# Changes to a minibinder against a ferric uptake regulator family protein

The target was a ferric uptake regulator family protein from Aquisphaera giovannonii.

Target sequence: MPMFENELGKFRVLLALEGYRLTSIQGAVAQVAFAFPPPVSPRAVQSHLVRHFGMAVSLATICRTLARLRDWELIRLSPGPENDP

Starting minibinder sequence: MSKAEKILEAARNAPSYVEKFEVLKKALEENEAPEEYIEIVQDAIKELESNPEEAEESFRYMLRMVEKFLKAQ

A model of the two together, with the target as the first chain:
């Protein structure tokens, strides 16, 4: 059973309200982010996606997904340039 | 137009995502941006091969990142 179904459901609804669908890539990023202790590091998420999902996802894709999650108060991010657009 | 606005317009007008990202990367390098900014753009260039569907949103994200960096100079 996938973990964090409630949090993913909230993310999906909020994306839909903005006119976006939840892609498999964004879902994987979100699940990893929900599992990490705050504050969440984009590089740690990237490494985890490779190791556990076999997914090579760019920092740009990861950072923009994490920024949405932060803006919607679903996670807290590490300080740094990749977390502050 | 400001220097920042000229750079962003050049990126928007570039004919492919590879060229768009290279314009942004060059702007960061020429303005001595922290390596983390440059790595974000480098990763996006690599991602074009495997996940081209992410390119437009990654471009918009990186445009905003570069704009904020250049305007903070």
């Amino acid at each position: 059973m996938p973990m964090f179904e409630n949090e993913l459901g909230k993310f999906r609804v909020l994306l839909a309200l903005e006119g976006y669908r939840l892609t498999s890539i964004q879902g994987a990023v979100a699940q990893v982010a929900f599992a990490f202790p705050p504050p969440v590091s984009p590089r740690a998420v990237q490494s985890h996606l490779v190791r556990h999902f076999g997914m090579a996802v760019s920092l740009a894709t990861i950072c923009r997904t994490l920024a949405r999650l932060r803006d919607w108060e679903l996670i807290r991010l590490s300080p740094g340039p990749e977390n502050d657009p | 137009m400001s220097k920042a606005e000229k750079i962003l317009e050049a990126a928007r007008n570039a004919p492919s995502y590879v060229e768009k990202f290279e314009v942004l990367k060059k702007a960061l390098e020429e303005n001595e941006a922290p390596e983390e900014y440059i790595e974000i753009v480098q990763d996006a260039i690599k991602e074009l091969e495997s996940n081209p569907e992410e390119a437009e949103e990654s471009f918009r994200y990186m445009l905003r990142m570069v704009e904020k960096f250049l305007k903070a100079q």

All structures and binding outcomes described here were predicted by computation, and none was measured.

## The charged edges

Step 1 made K68N in binder helix 4, where Lys68 formed a salt bridge with target Asp84, rested against target Pro85 and hydrogen-bonded to its backbone. The variant was inferior to the starting sequence by the score. The model could not place it reliably, perhaps because the shorter, neutral asparagine could not pair with the target's acid.

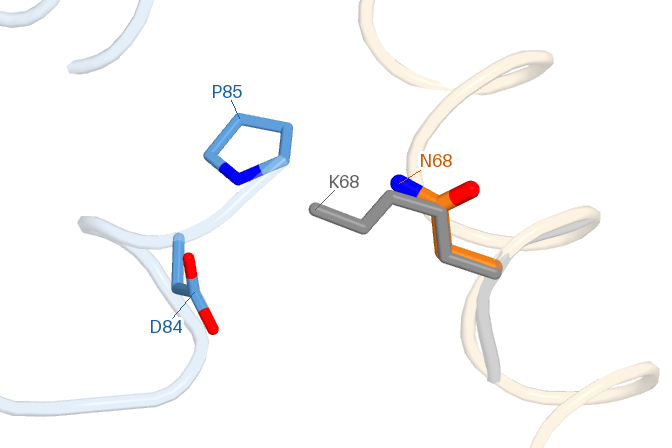
K68N, overlaid on the earlier pose near target Asp84 and Pro85, with the old side chain gray, the new one orange and target residues blue. Here and below, any dashes link polar atoms that lie close in one sampled model; a bond that most other predictions lack is treated as absent in the text.

Step 2, E39Q, replaced a helix 3 glutamate that formed a salt bridge with target Arg43. The result was a predicted loss, and the starting design remained the parent sequence. No dependable binding geometry emerged, so the loss could not be traced to that bridge with any certainty.

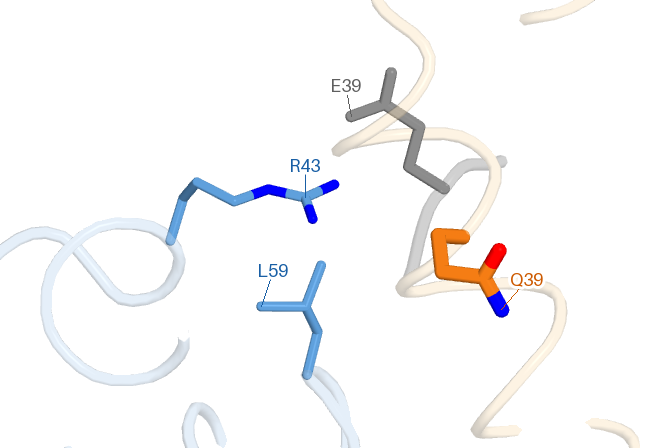
E39Q beside target Arg43 and Leu59.

## Around target Ser58 to Thr61

In step 3, S58D changed the binder's Ser58, a helix 4 residue hydrogen-bonded to target Thr61. This brought a large predicted gain, and the variant became the parent sequence. Asp58 hydrogen-bonded to target Ser58 and to both the side chain and backbone of Thr61, lay against Ala60 and formed a salt bridge with Arg64. Binder Glu47 gave up its hydrogen bonds to target Ser58 and Thr61. The new carboxylate probably suited the site because it could accept hydrogen bonds at the start of a target helix while also pairing with the arginine.

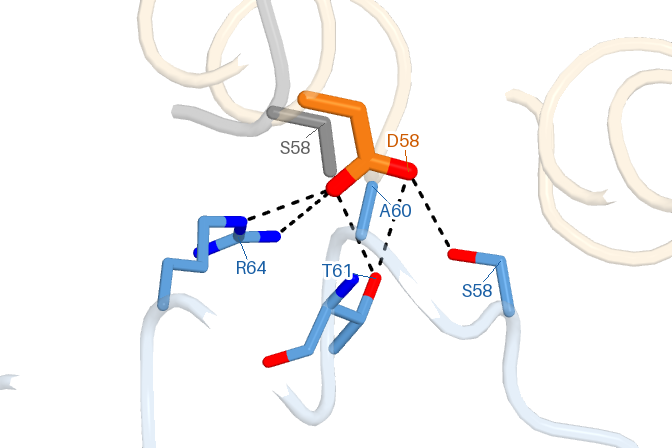
S58D among target Ser58, Ala60, Thr61 and Arg64.

Step 4 introduced D43G in helix 3. Binder Asp43 had touched target Leu59 and hydrogen-bonded to its backbone and to target Gln46. By the model, the variant was less likely to bind. Gly43 only grazed target Ser58. Binder Glu47 recovered its earlier hydrogen bonds, but binder Asn51 lost its bond to the backbone of target Ala56, and binder Asp58 its bond to target Ser58. Lost contacts and glycine's tendency to loosen helices may both have contributed.

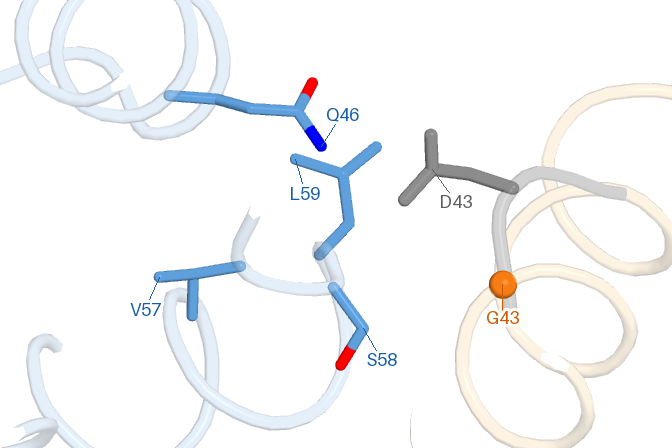
D43G near target Gln46, Val57, Ser58 and Leu59.

Step 5, D58E, lengthened the binder acid that engaged target Ser58, Ala60, Thr61 and Arg64. It was far inferior by the score, and its placement was uncertain. Since the charge was unchanged, the extra methylene probably carried the carboxylate out of register with its partners.

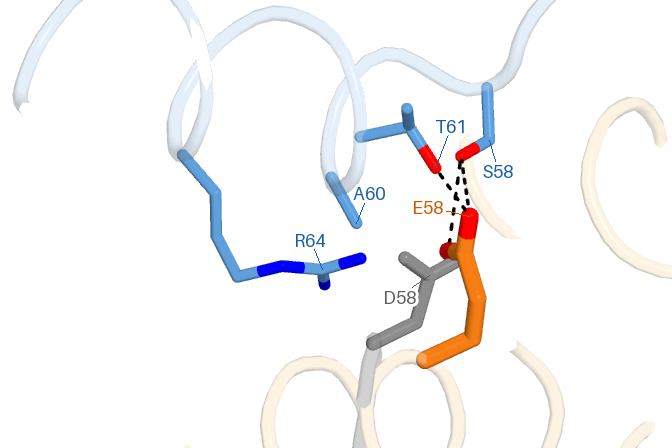
D58E with target Ser58, Ala60, Thr61 and Arg64.

## Along the target helix bearing Leu59 and Arg64

Step 6 made E54R in helix 4, where binder Glu54 formed a salt bridge with target Arg64. A large predicted loss followed. The model settled on no trustworthy complex, plausibly because an attraction had become a repulsion between two arginines.

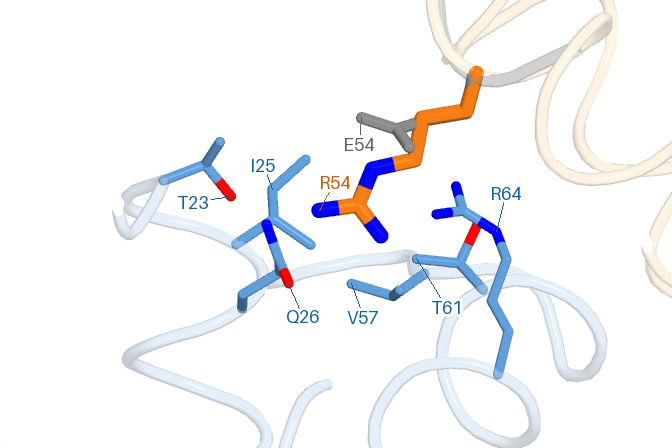
E54R overlaid on the earlier pose, with target residues including Ile25, Thr61 and Arg64.

Step 7, E54D, shortened the same partner of target Arg64 while keeping its charge. The score rated it inferior to the parent sequence. Asp54 still made the salt bridge, so the contacts did not explain the loss, although glutamate's longer reach may have allowed better geometry.

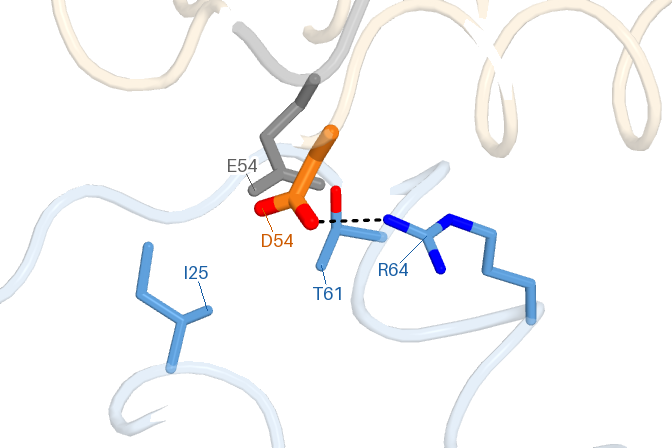
E54D beside target Ile25, Thr61 and Arg64.

In step 8, I40E replaced a helix 3 isoleucine nestled against target Ala60, Cys63 and Glu82. The model found this variant far less likely to bind and gave it no reliable position. A carboxylate was probably ill suited to a largely nonpolar patch with a target acid alongside.

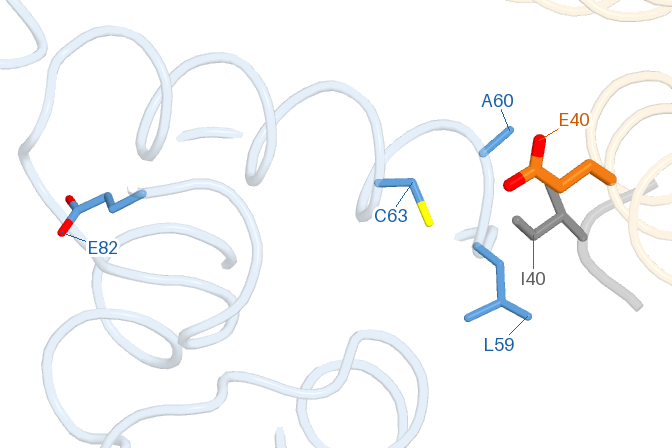
I40E among target Leu59, Ala60, Cys63 and Glu82.

Step 9 tried D43L, exchanging the binder aspartate that hydrogen-bonded to target Gln46 and the Leu59 backbone. The predicted loss was large, and the new contacts could not be assigned. Leucine's side chain cannot form hydrogen bonds, and its bulk may have crowded the target backbone.

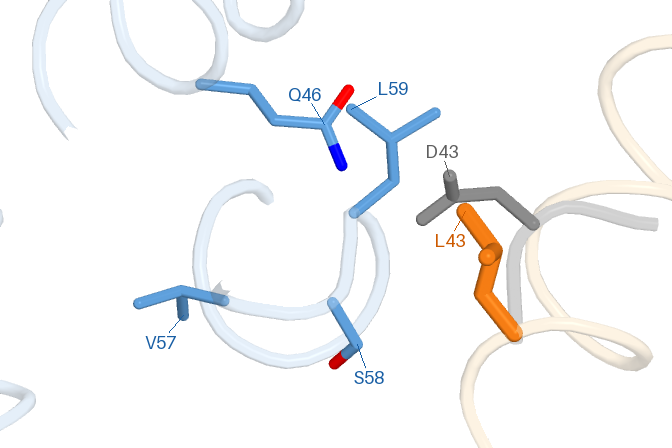
D43L near target Gln46, Val57, Ser58 and Leu59.

Step 10 was Y61Q in helix 4. Binder Tyr61 lay across target Ala60, Cys63, Arg64 and Pro85 and hydrogen-bonded to the backbone of Glu82. By the score, the variant was far inferior. Its binding mode was unresolved, and glutamine likely could not replace the ring's broad packing surface.

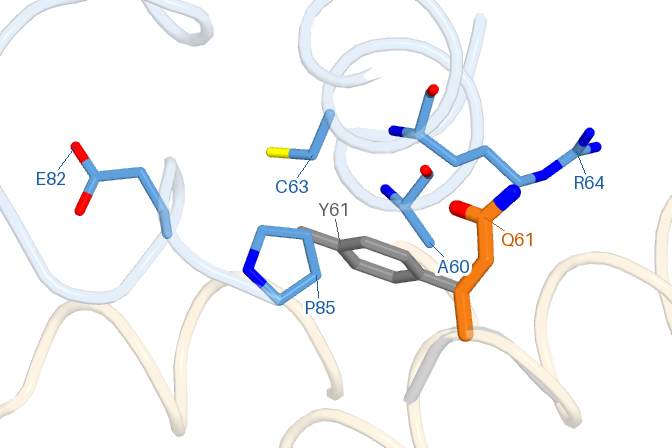
Y61Q overlaid on the earlier pose, with target Ala60, Cys63, Arg64, Glu82 and Pro85.

Step 11, E54Y, put an aromatic ring in place of the binder glutamate paired with target Arg64. Binding became much less likely, by the model. No convincing arrangement was found, suggesting that a neutral ring could not stand in for the salt bridge.

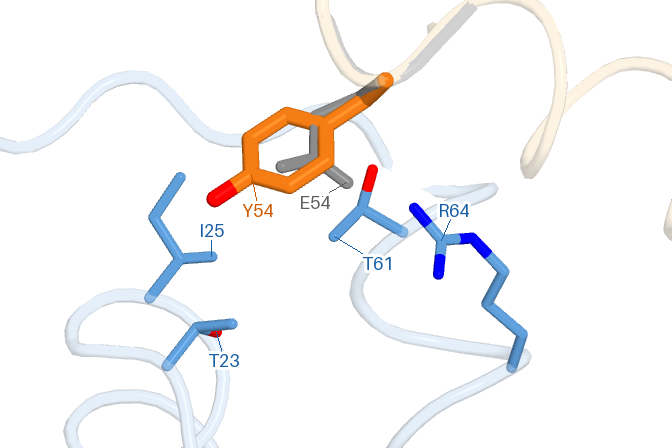
E54Y overlaid on the earlier pose, with target Thr23, Ile25, Thr61 and Arg64.

Step 12 made Y61K, again replacing the binder ring that covered target Ala60, Cys63, Arg64 and Pro85. This produced a large predicted loss, with no well-defined complex. Lysine presumably gave up the ring's packing, as glutamine had, and also brought positive charge near target Arg64.

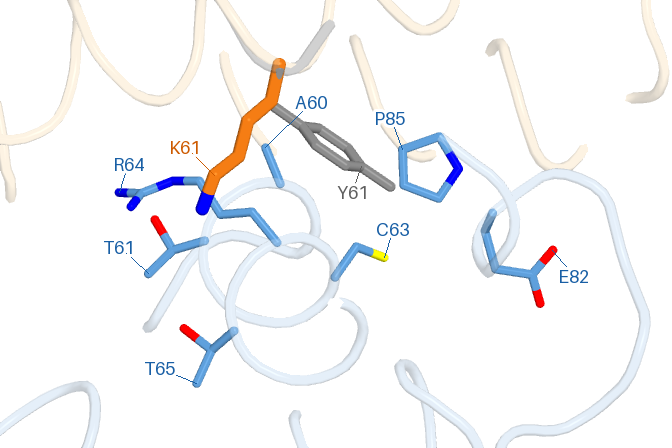
Y61K overlaid on the earlier pose, with target residues including Ala60, Cys63, Arg64 and Pro85.

## The target's tail

Step 13 introduced K68L. In the current parent sequence, binder Lys68 touched target Pro85 and hydrogen-bonded to its backbone, without the earlier bridge to Asp84. Leucine proved far inferior by the score, and the variant could not be positioned with confidence. Together with K68N, this suggested that a long side chain ending in a positive charge suited the target's acidic tail.

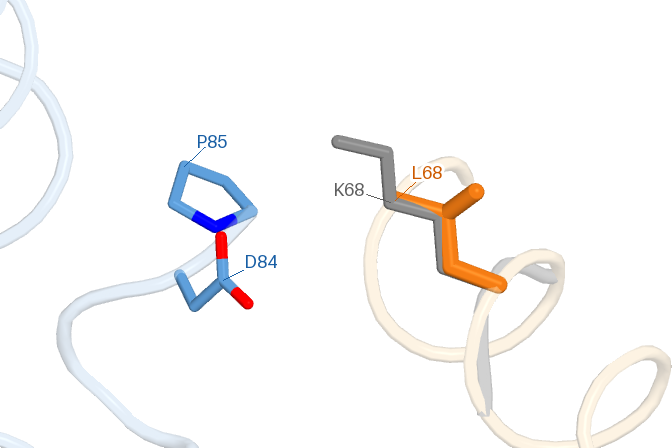
K68L overlaid on the earlier pose, beside target Asp84 and Pro85.

## The target's Leu59 backbone and nearby arginines

In step 14, D43S replaced the binder aspartate that contacted target Gln46 and Leu59. The variant was superior by the score and became the parent sequence, now carrying D43S/S58D. Ser43 lost the bond to target Gln46 but kept the one to the Leu59 backbone and fitted against target Ser58 and Leu59. Binder Ile40 also gained contact with Leu59. A small polar side chain seemed to permit close packing while supplying a hydrogen bond that glycine and leucine could not.

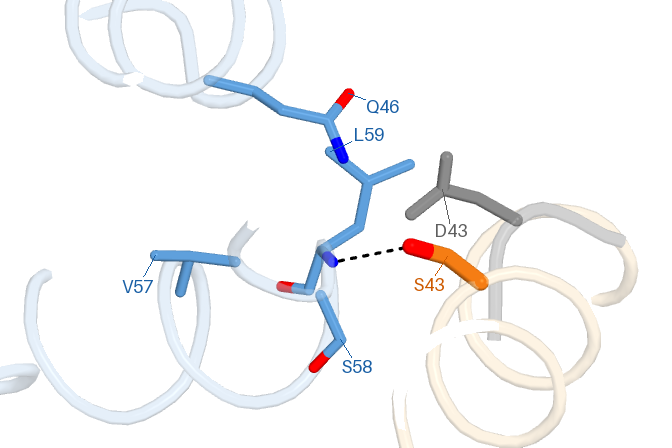
D43S near target Gln46, Val57, Ser58 and Leu59.

Step 15, E57W, changed a helix 4 glutamate that leaned on target Tyr20 and Arg64 and formed salt bridges with Arg64 and Arg68. The model judged it much less likely to bind. The binder shifted, with Trp57 lying against target Ala67 and Arg68. Binder Ser43 traded its hydrogen bond from the backbone of target Leu59 to that of Ala60, binder Ile40 left Ala60, and binder Glu47 bonded to target Ser58 and Thr61. These new contacts apparently did not make up for the lost bridges.

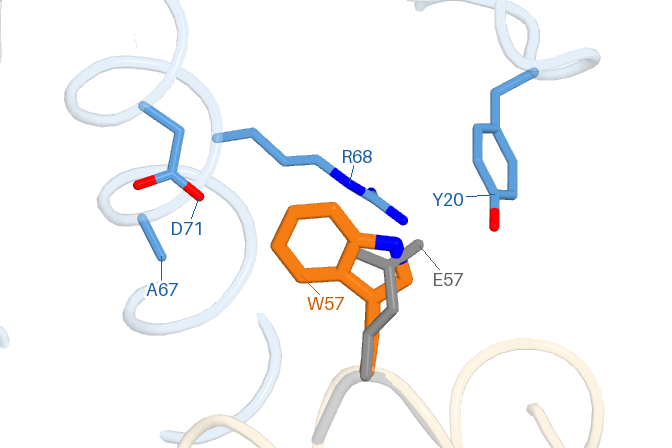
E57W, with the old binder overlaid on the new pose near target Tyr20, Ala67, Arg68 and Asp71.

Step 16 made E39K, reversing the charge of the binder residue paired with target Arg43. It was about level by the score, and the parent sequence was kept. Lys39 sat close to the like-charged Arg43, and binder Ile40 lost contact with target Leu59. The bridge therefore appeared dispensable here. The contacts did not explain why E39Q had fared worse, though that change was made in a different parent sequence.

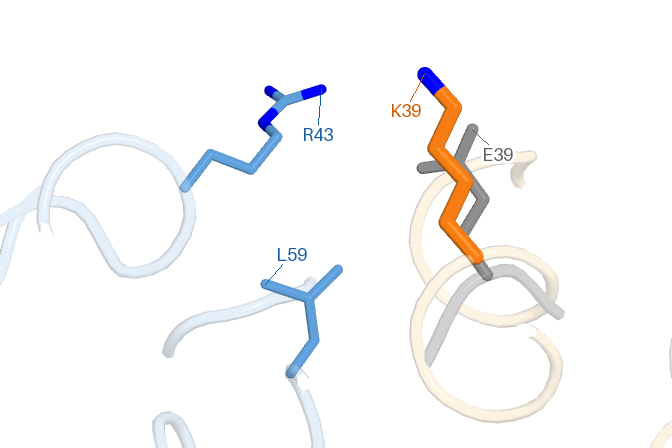
E39K beside target Arg43 and Leu59.

Step 17 was E54H. In this parent sequence, binder Glu54 hydrogen-bonded to target Thr23, touched Ile25 and Thr61, and held Arg64 through a salt bridge and a backbone hydrogen bond. The change gave a large predicted loss. His54 merely rested against Arg64, and the binder moved, losing contacts with target Ala56, Ser58 and Ala60 while gaining hydrogen bonds to the Arg43 and Ala60 backbones. As with arginine and tyrosine, the missing negative charge was a likely cause.

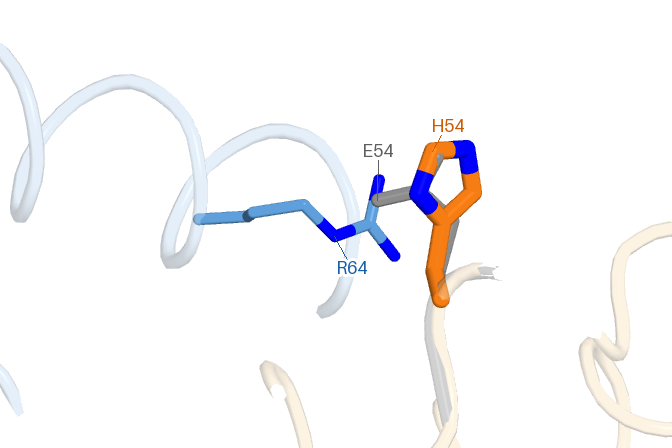
E54H, with the old binder overlaid on the new pose beside target Arg64.

## The whole interface

The best design carried D43S/S58D. It was far superior to the starting sequence by the score, and its interface was predicted with confidence.

Final sequence: MSKAEKILEAARNAPSYVEKFEVLKKALEENEAPEEYIEIVQSAIKELESNPEEAEEDFRYMLRMVEKFLKAQ

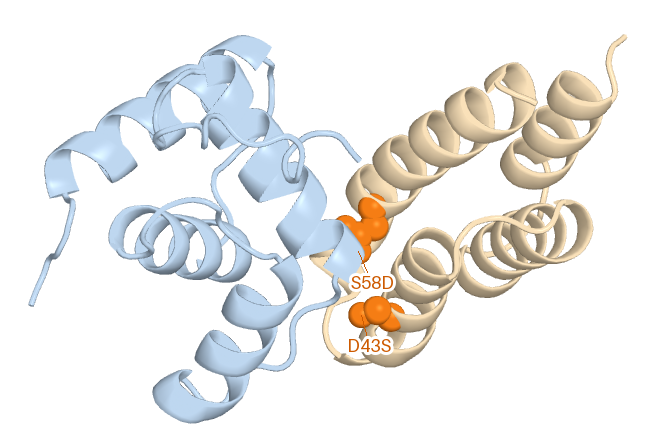
The final complex, with the target pale blue, the binder pale orange and the changed binder side chains, Ser43 and Asp58, as orange spheres.

The predictions favored an acidic face on binder helix 4, directed at target Arg64 and Arg68. Length mattered as well as charge: aspartate was preferred at position 58, where it also engaged target Ser58 and Thr61, and glutamate at 54, with Glu57 bridging both arginines. Beside these acids, the model favored nonpolar Ile40 and aromatic Tyr61 over the target stretch from Leu59 to Arg64, a small hydrogen-bonding Ser43 against the Leu59 backbone, and Lys68 at the target's tail. The evidence for an acid at binder position 39 was mixed.

In the binder, the predictions argued against removing the negative charge at 54 or 57, lengthening the acid at 58, replacing Ile40 or Tyr61 with flexible polar or charged side chains, placing glycine or leucine at 43, and putting a shorter, neutral residue at 68.